Tuning a nanobody against a bacterial acylphosphatase

The target is a bacterial acylphosphatase, a small enzyme that hydrolyses acyl phosphates.

Target sequence: MNAGVKIVVTGVVTGVGFRWFVMRTAEKLGVTGKVRNRFNGSVEIEAEGKRNALEALVGEVRIGPRMASIRGVNVEWVPYEGKFKNFDVAF

Starting nanobody sequence: QVQLQESGGGLVQAGGSLRLSCAASGNTFGLNENGWYRQAPGKEREFVAGIFGDDTYYADSVKGRFTISRDNAKNTVYLQMNSLKPEDTAVYYCAAGDSGLQRDYWGQGTQVTVSS

Co-folded model of the target and the binder:
């Protein structure tokens, strides 16, 4: 079944390719959404897709790219809205 | 302060090619994430292509036709657009992210018009 998720990642997670890691992972898993850096140094992800694909995305986000140092991952499940056509890195 | 300036847009026939440039000036140290976006009339801005280090990323609609590249010596990012279609008509914007300052910068945009 389709679901939505909001993920906030904290730590040394900007400038390490985190947004692009997330995009490549989401593309592989067939989920849509967007990822952006926040001014407080966190990375924010909104994603939609099949629930099990989103759970896999969360798992990969907890690992992150090699250069990242993840302090925390906050996950909020939300209703599917169909608001994304693809997965983008947002600036 | 960073300034991004796009160039290379214009009018081209379907099937043709254009090369867009995005030149960065100012305090460009730390700009390590680059992207191209586009906005057609009446539509939302959409991702086209991105580059981080040696890795490149593309929207499905442009894969195989567009190529992003970066010349670090010139602080310039390029978008080579081949096999252009009328659906590629849009204002194209370049964006850059500064890992050290956690700021994103945008250019003013360059118009690309593809006629049939």

The site spans the target's loop from T14 to G17, a helix bearing R19, W20, M23 and R24, and neighbours including N37 and the terminal F91. Numbering runs sequentially along each chain, not by an antibody scheme. All structures, and every verdict on whether binding rises, falls or holds, are computed rather than measured.

The starting nanobody is our first working design. Its Y57, in CDR2, rests against the target's W20, M23 and R24, and its S99, in CDR3, against G15. With Y to L at position 57 and S to M at 99, would the complex be more or less stable? Less stable, the prediction says. No reliable pose emerges, so losing the ring against the helix is only a possible cause.

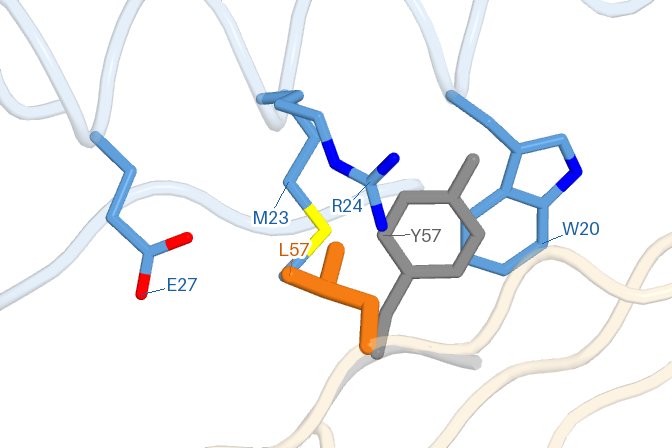
Y to L at 57, overlaid on the earlier pose near W20, M23 and R24, with the old side chain gray, the new orange and the target blue. These views use one predicted model apiece and draw its polar contacts as dashes; a bond that most other predictions lack is treated as absent in the text.

In CDR1, the binder's E33 forms a salt bridge with the target's R19, hydrogen-bonds to W20 and lies against W20 and F91, while G35 grazes F91. How does binding shift with E to F at position 33 and G to E at 35? Predicted binding drops sharply. The variant cannot be placed confidently, but phenylalanine cannot pair with arginine, and position 35 may lack room.

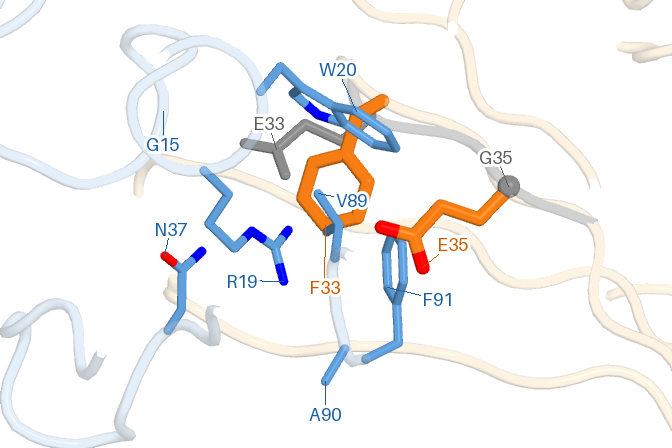
The substitutions at 33 and 35, overlaid on the earlier pose near target R19, W20 and F91.

The binder's F52, in CDR2, covers the target's V16, G17 and W20, and Y57 lies along the helix. Does F to P at position 52, with Y to D at 57, retain, exceed or fall short of the working design's binding? It is predicted to fall far short, with no dependable pose. Two aromatic surfaces vanish, and proline may distort the loop.

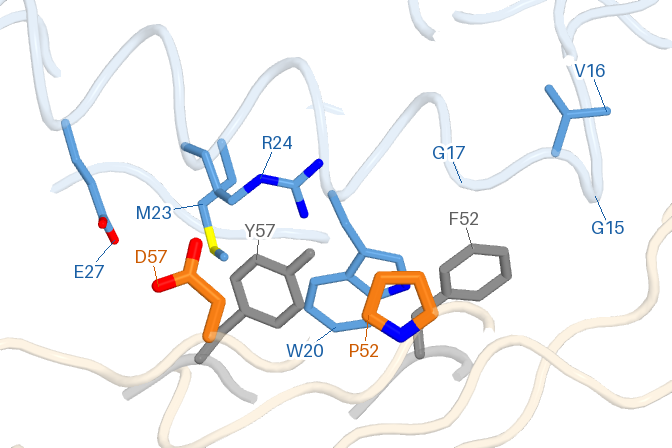
The substitutions at 52 and 57 near target V16, W20 and R24.

The binder's D55, also in CDR2, just reaches the target's R24. Is D to L at position 55 an upgrade? No, it is a predicted downgrade, and the pose is uncertain. So faint a contact explains little, though an acid may suit these positive surroundings.

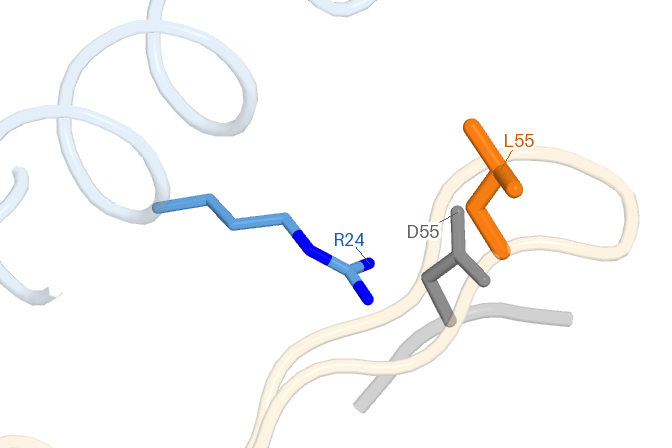
D to L at 55 beside target R24.

The binder's I51, in CDR2, has no consistent target contact. Should I to V at position 51 go into affinity maturation? It is optional, since predicted binding is about the same. Valine also stays clear of the target, although the binder's framework Y37 now leans on V89. We keep isoleucine.

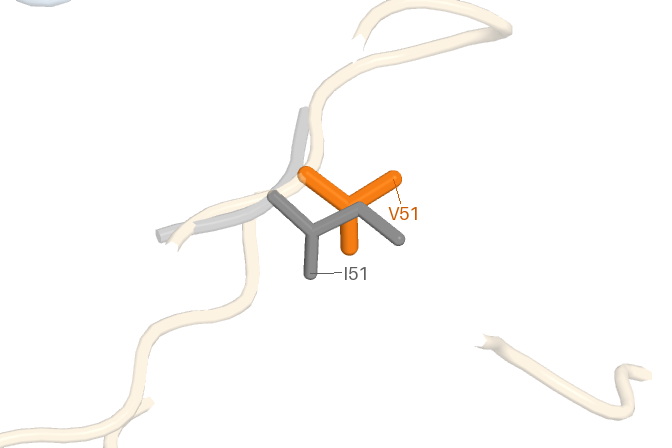
I to V at 51, with no target residue close enough to draw.

In CDR3, the binder's G97 brushes the target's R19 and F91, and L101 makes no lasting contact. Would G to F at position 97 and L to T at 101 make the complex more or less stable? Much more stable, as modelled, and this becomes the working design. F97 settles against T14, G15 and N37, while T101 skims F39. The binder's R103 also meets F39, and S99 leaves G15. The ring plausibly fills unused space, though the two substitutions came together.

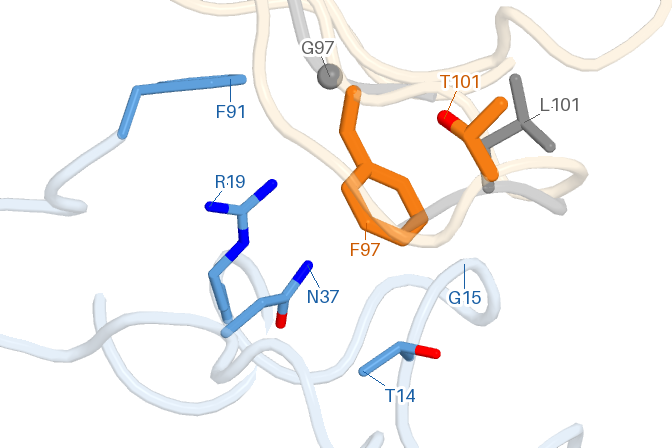
The substitutions at 97 and 101, with target T14, G15 and N37.

The binder's N34, in CDR1, lightly touches the target's W20 and F91, and A95, in CDR3, sits against F91. Which way does binding move with N to M at position 34 and A to E at 95? Upward, by prediction, so both are carried forward. M34 only grazes W20, but E95 keeps F91 and joins the binder's E33 and D104 in pairing with R19. E33 trades its hydrogen bonds to W20 and the G15 backbone for one to the G17 backbone. The added salt bridge is a likely, unisolated, contributor.

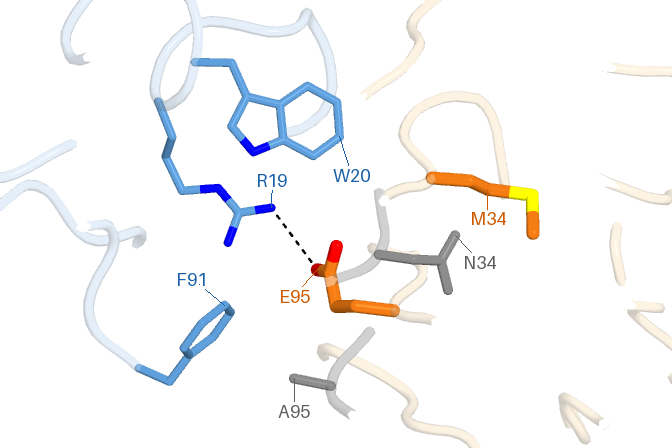
The substitutions at 34 and 95 near target R19, W20 and F91.

The binder's F97 lies on the target's T14, G15 and N37, while D104, in CDR3, pairs with R19 and touches F91. Does F to L at position 97, with D to N at 104, match, beat or trail the working design? It trails badly in the prediction. Leucine misses N37, N104 loses steady contact altogether, and E95 slips from F91. Both the lost ring and the lost charge may matter.

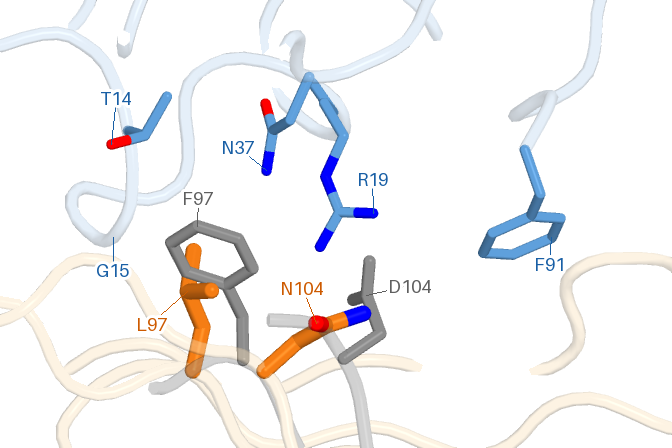
The substitutions at 97 and 104 near target R19, N37 and F91.

The binder's F52 now touches the target's G15, V16, G17 and M67. Is F to V at position 52 an upgrade? Yes, a predicted upgrade, and it enters the working design. Valine touches only V16, so contacts alone do not explain the gain. Perhaps the ring was crowding the target's loop.

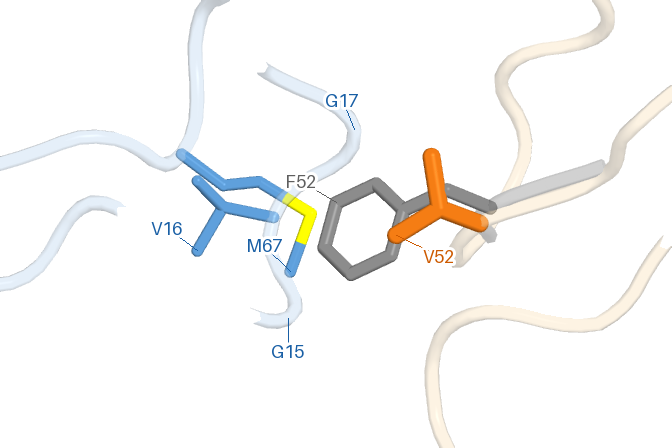
F to V at 52 beside target G15, V16, G17 and M67.

The binder's G50, in CDR2, barely reaches the target's W20, and E95 engages R19 and F91. Should G to H at position 50 and E to R at 95 go forward? No, they are expected to undermine binding. Both new side chains press on W20, and the binder's Y37 loses its hydrogen bond there. R95 keeps F91 but puts positive charge beside R19, so repulsion and crowding are both plausible.

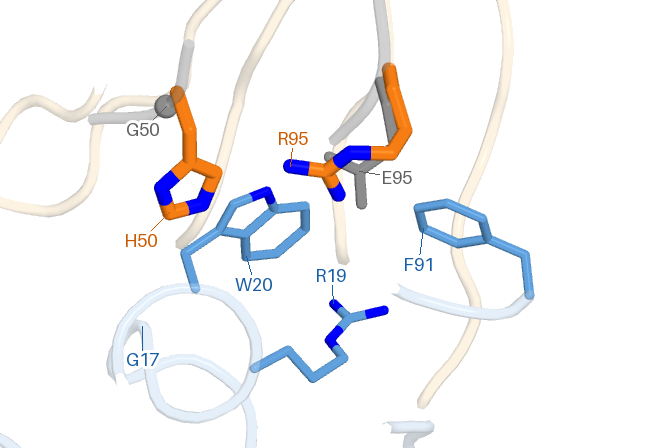
The substitutions at 50 and 95 near target R19, W20 and F91.

The binder's Y57 currently rests on the target's W20, F21 and R24. Would Y to F at position 57 leave the complex more or less stable? About equally stable, as computed. Phenylalanine keeps all these contacts, suggesting that the ring matters and the hydroxyl adds little. Tyrosine stays.

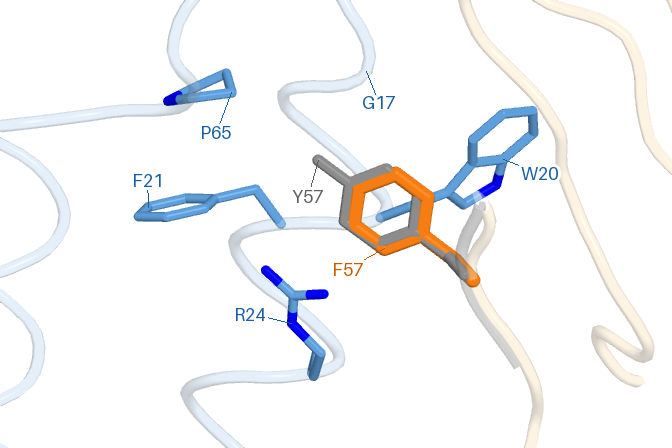
Y to F at 57 against target W20, F21 and R24.

The binder's G35 now just grazes the target's W20. Does binding shift with G to F at position 35? It is predicted to fall steeply. The ring reaches W20, but the binder's E33 loses its packing there, Y37 its hydrogen bond, and Y57 its contact with F21. The bulk probably wedges a fitted surface apart.

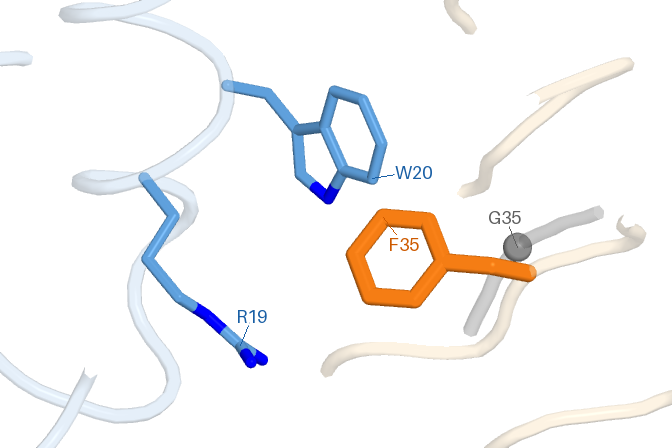
G to F at 35 near target R19 and W20.

In CDR3, the binder's F97 covers the target's T14, G15 and N37, and Q102 hydrogen-bonds to T14. Does F to N at position 97, with Q to Y at 102, retain, exceed or fall short of the working design? It falls short in the prediction. N97 hydrogen-bonds to the G15 backbone, and Y102 lies against the target's N40 and G41. These apparently cannot replace the ring's packing and the bond to T14.

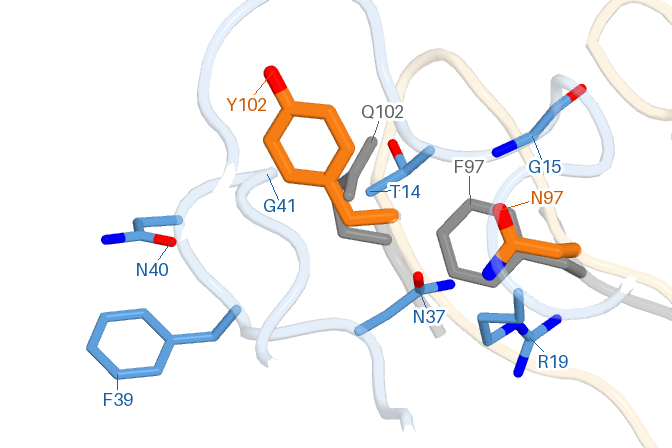
The substitutions at 97 and 102 near target T14, G15, N40 and G41.

Consider the binder's F97 alone, on the same T14, G15 and N37. Is F to I at position 97 an upgrade? No, it is a computed downgrade. Isoleucine reaches only G15, the binder's D104 loses R19 and F91, and E95 loses F91. The flat ring seems both to cover the loop and to hold neighbouring acids in place.

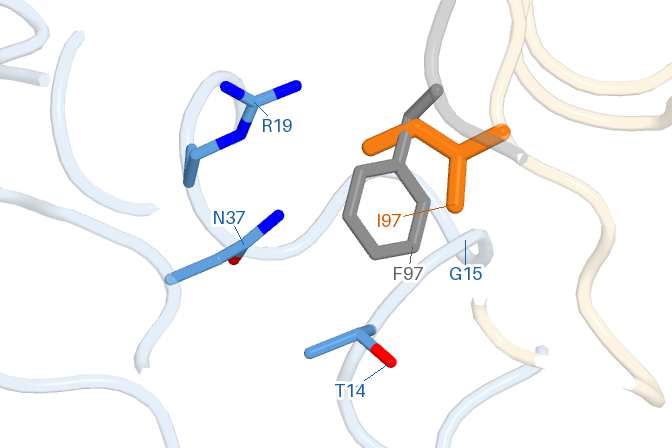
F to I at 97 near target T14, G15, R19 and N37.

The binder's E33 pairs with the target's R19, bonds to the G17 backbone and touches G15 and W20, while Y57 rests on W20, F21 and R24. Should E to K at position 33 and Y to Q at 57 advance? No, predicted binding suffers greatly. No trustworthy pose results, but reversing a charge near R19 and removing a ring are both plausible costs.

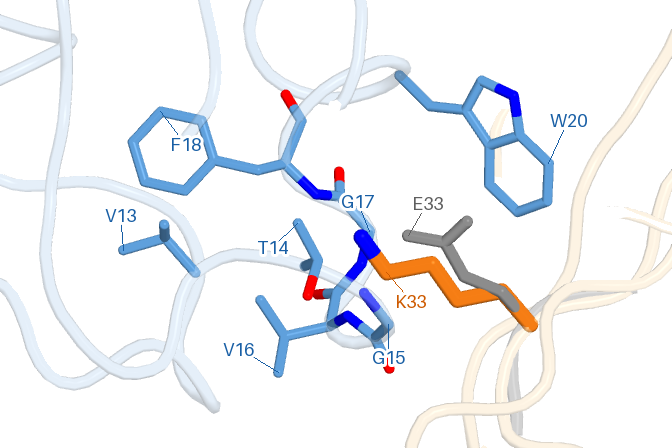
E to K at 33, overlaid on the earlier pose near target G15, G17 and W20.

The binder's N32, in CDR1, brushes the target's G15. Would N to T at position 32 make the complex more or less stable? About equally stable, by prediction. Threonine sits against G15 and hydrogen-bonds to its backbone, yet these contacts bring no evident gain. Asparagine remains.

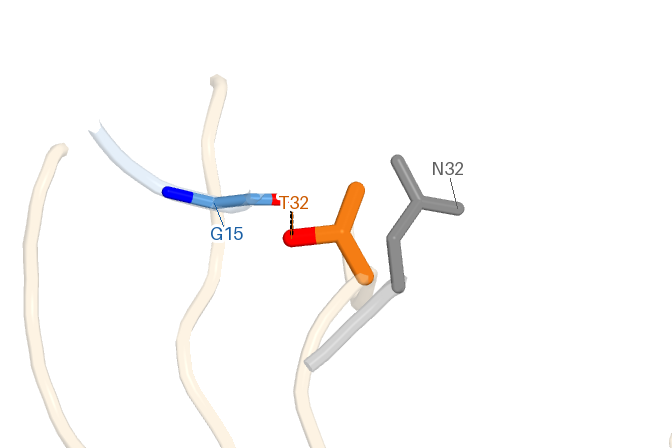
N to T at 32 beside target G15.

Return to the binder's E33, between the target's loop and R19. How does binding shift with E to R at position 33 alone? Sharply downward in the prediction, without a credible pose. Arginine would repel R19 and cannot accept a backbone hydrogen bond, which suggests why every replacement tried here belongs to a much poorer design.

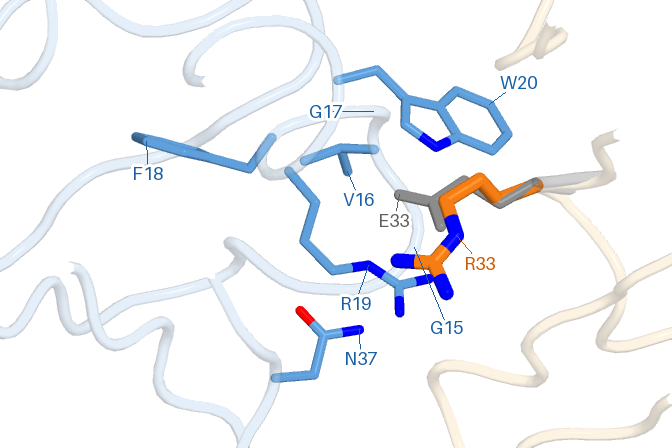
E to R at 33, overlaid on the earlier pose near target G17, R19 and W20.

The binder's Y57 spans the target's W20, F21 and R24, and Q102 bonds to T14. Does Y to H at position 57, with Q to E at 102, equal, surpass or trail the working design? It is predicted to trail. E102 keeps the T14 bond and adds F39, whereas histidine holds only W20. The smaller, more polar ring is the likelier culprit, though neither change is isolated.

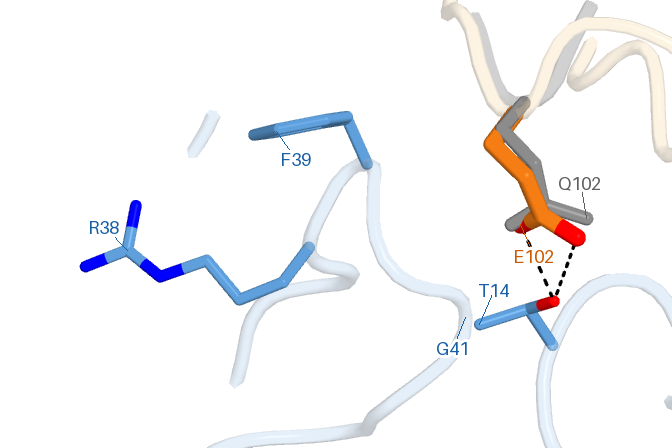
Q to E at 102 near target T14, R38 and F39.

The binder's V52 touches the target's V16, and E95 engages R19 and F91. Is V to F at position 52, with E to A at 95, an upgrade? No, it is a large predicted downgrade. F52 spreads over G15 to G17 and W20, A95 keeps F91 without the salt bridge, and E33 loses G15 and G17. Valine already outdid phenylalanine on its own, and the size of this drop suggests that the acid matters too.

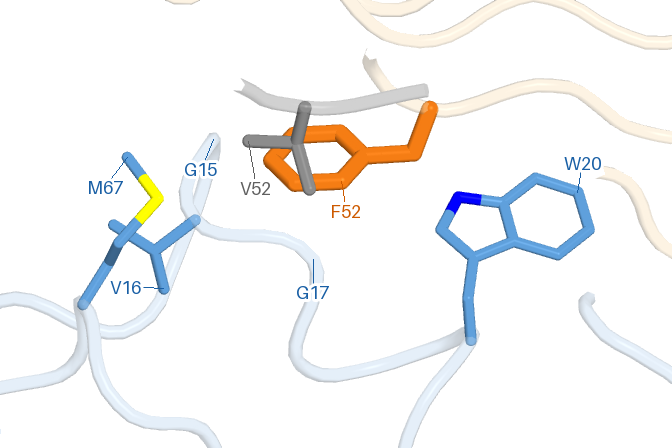
V to F at 52 near target G15, V16, G17 and W20.

The best design therefore carries N to M at 34, F to V at 52, A to E at 95, G to F at 97 and L to T at 101. It is predicted to bind far better than the start, with a confidently modelled interface.

Final sequence: QVQLQESGGGLVQAGGSLRLSCAASGNTFGLNEMGWYRQAPGKEREFVAGIVGDDTYYADSVKGRFTISRDNAKNTVYLQMNSLKPEDTAVYYCEAFDSGTQRDYWGQGTQVTVSS

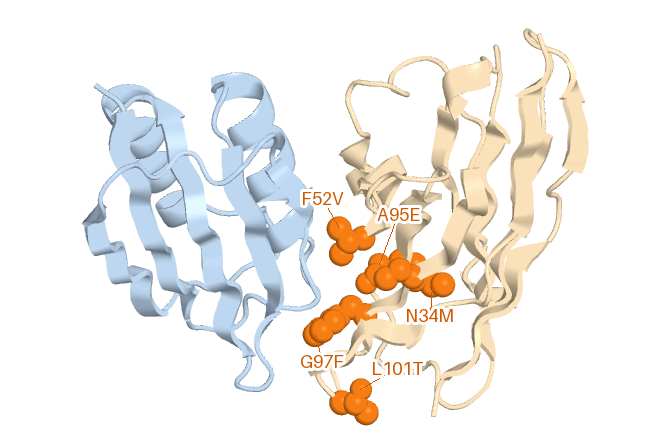
The final complex, target pale blue and binder pale orange, with side chains that differ from the start as orange spheres.

What does this target want? The predictions favor acids around its R19, at binder positions 33, 95 and 104, with the evidence clearest at 33. They favor phenylalanine at 97 against T14, G15 and N37, tyrosine or phenylalanine at 57 against W20, F21 and R24, and a compact valine at 52 beside V16. They also favor keeping aspartate at 55, which ends up paired with the target's R66. The binder's framework Y37, F47 and W106, never varied, complete the modelled packing around W20, M23 and F91. The predictions argue against positive charge near R19, bulk at 35 and possibly 50, and giving up the rings at 57 and 97.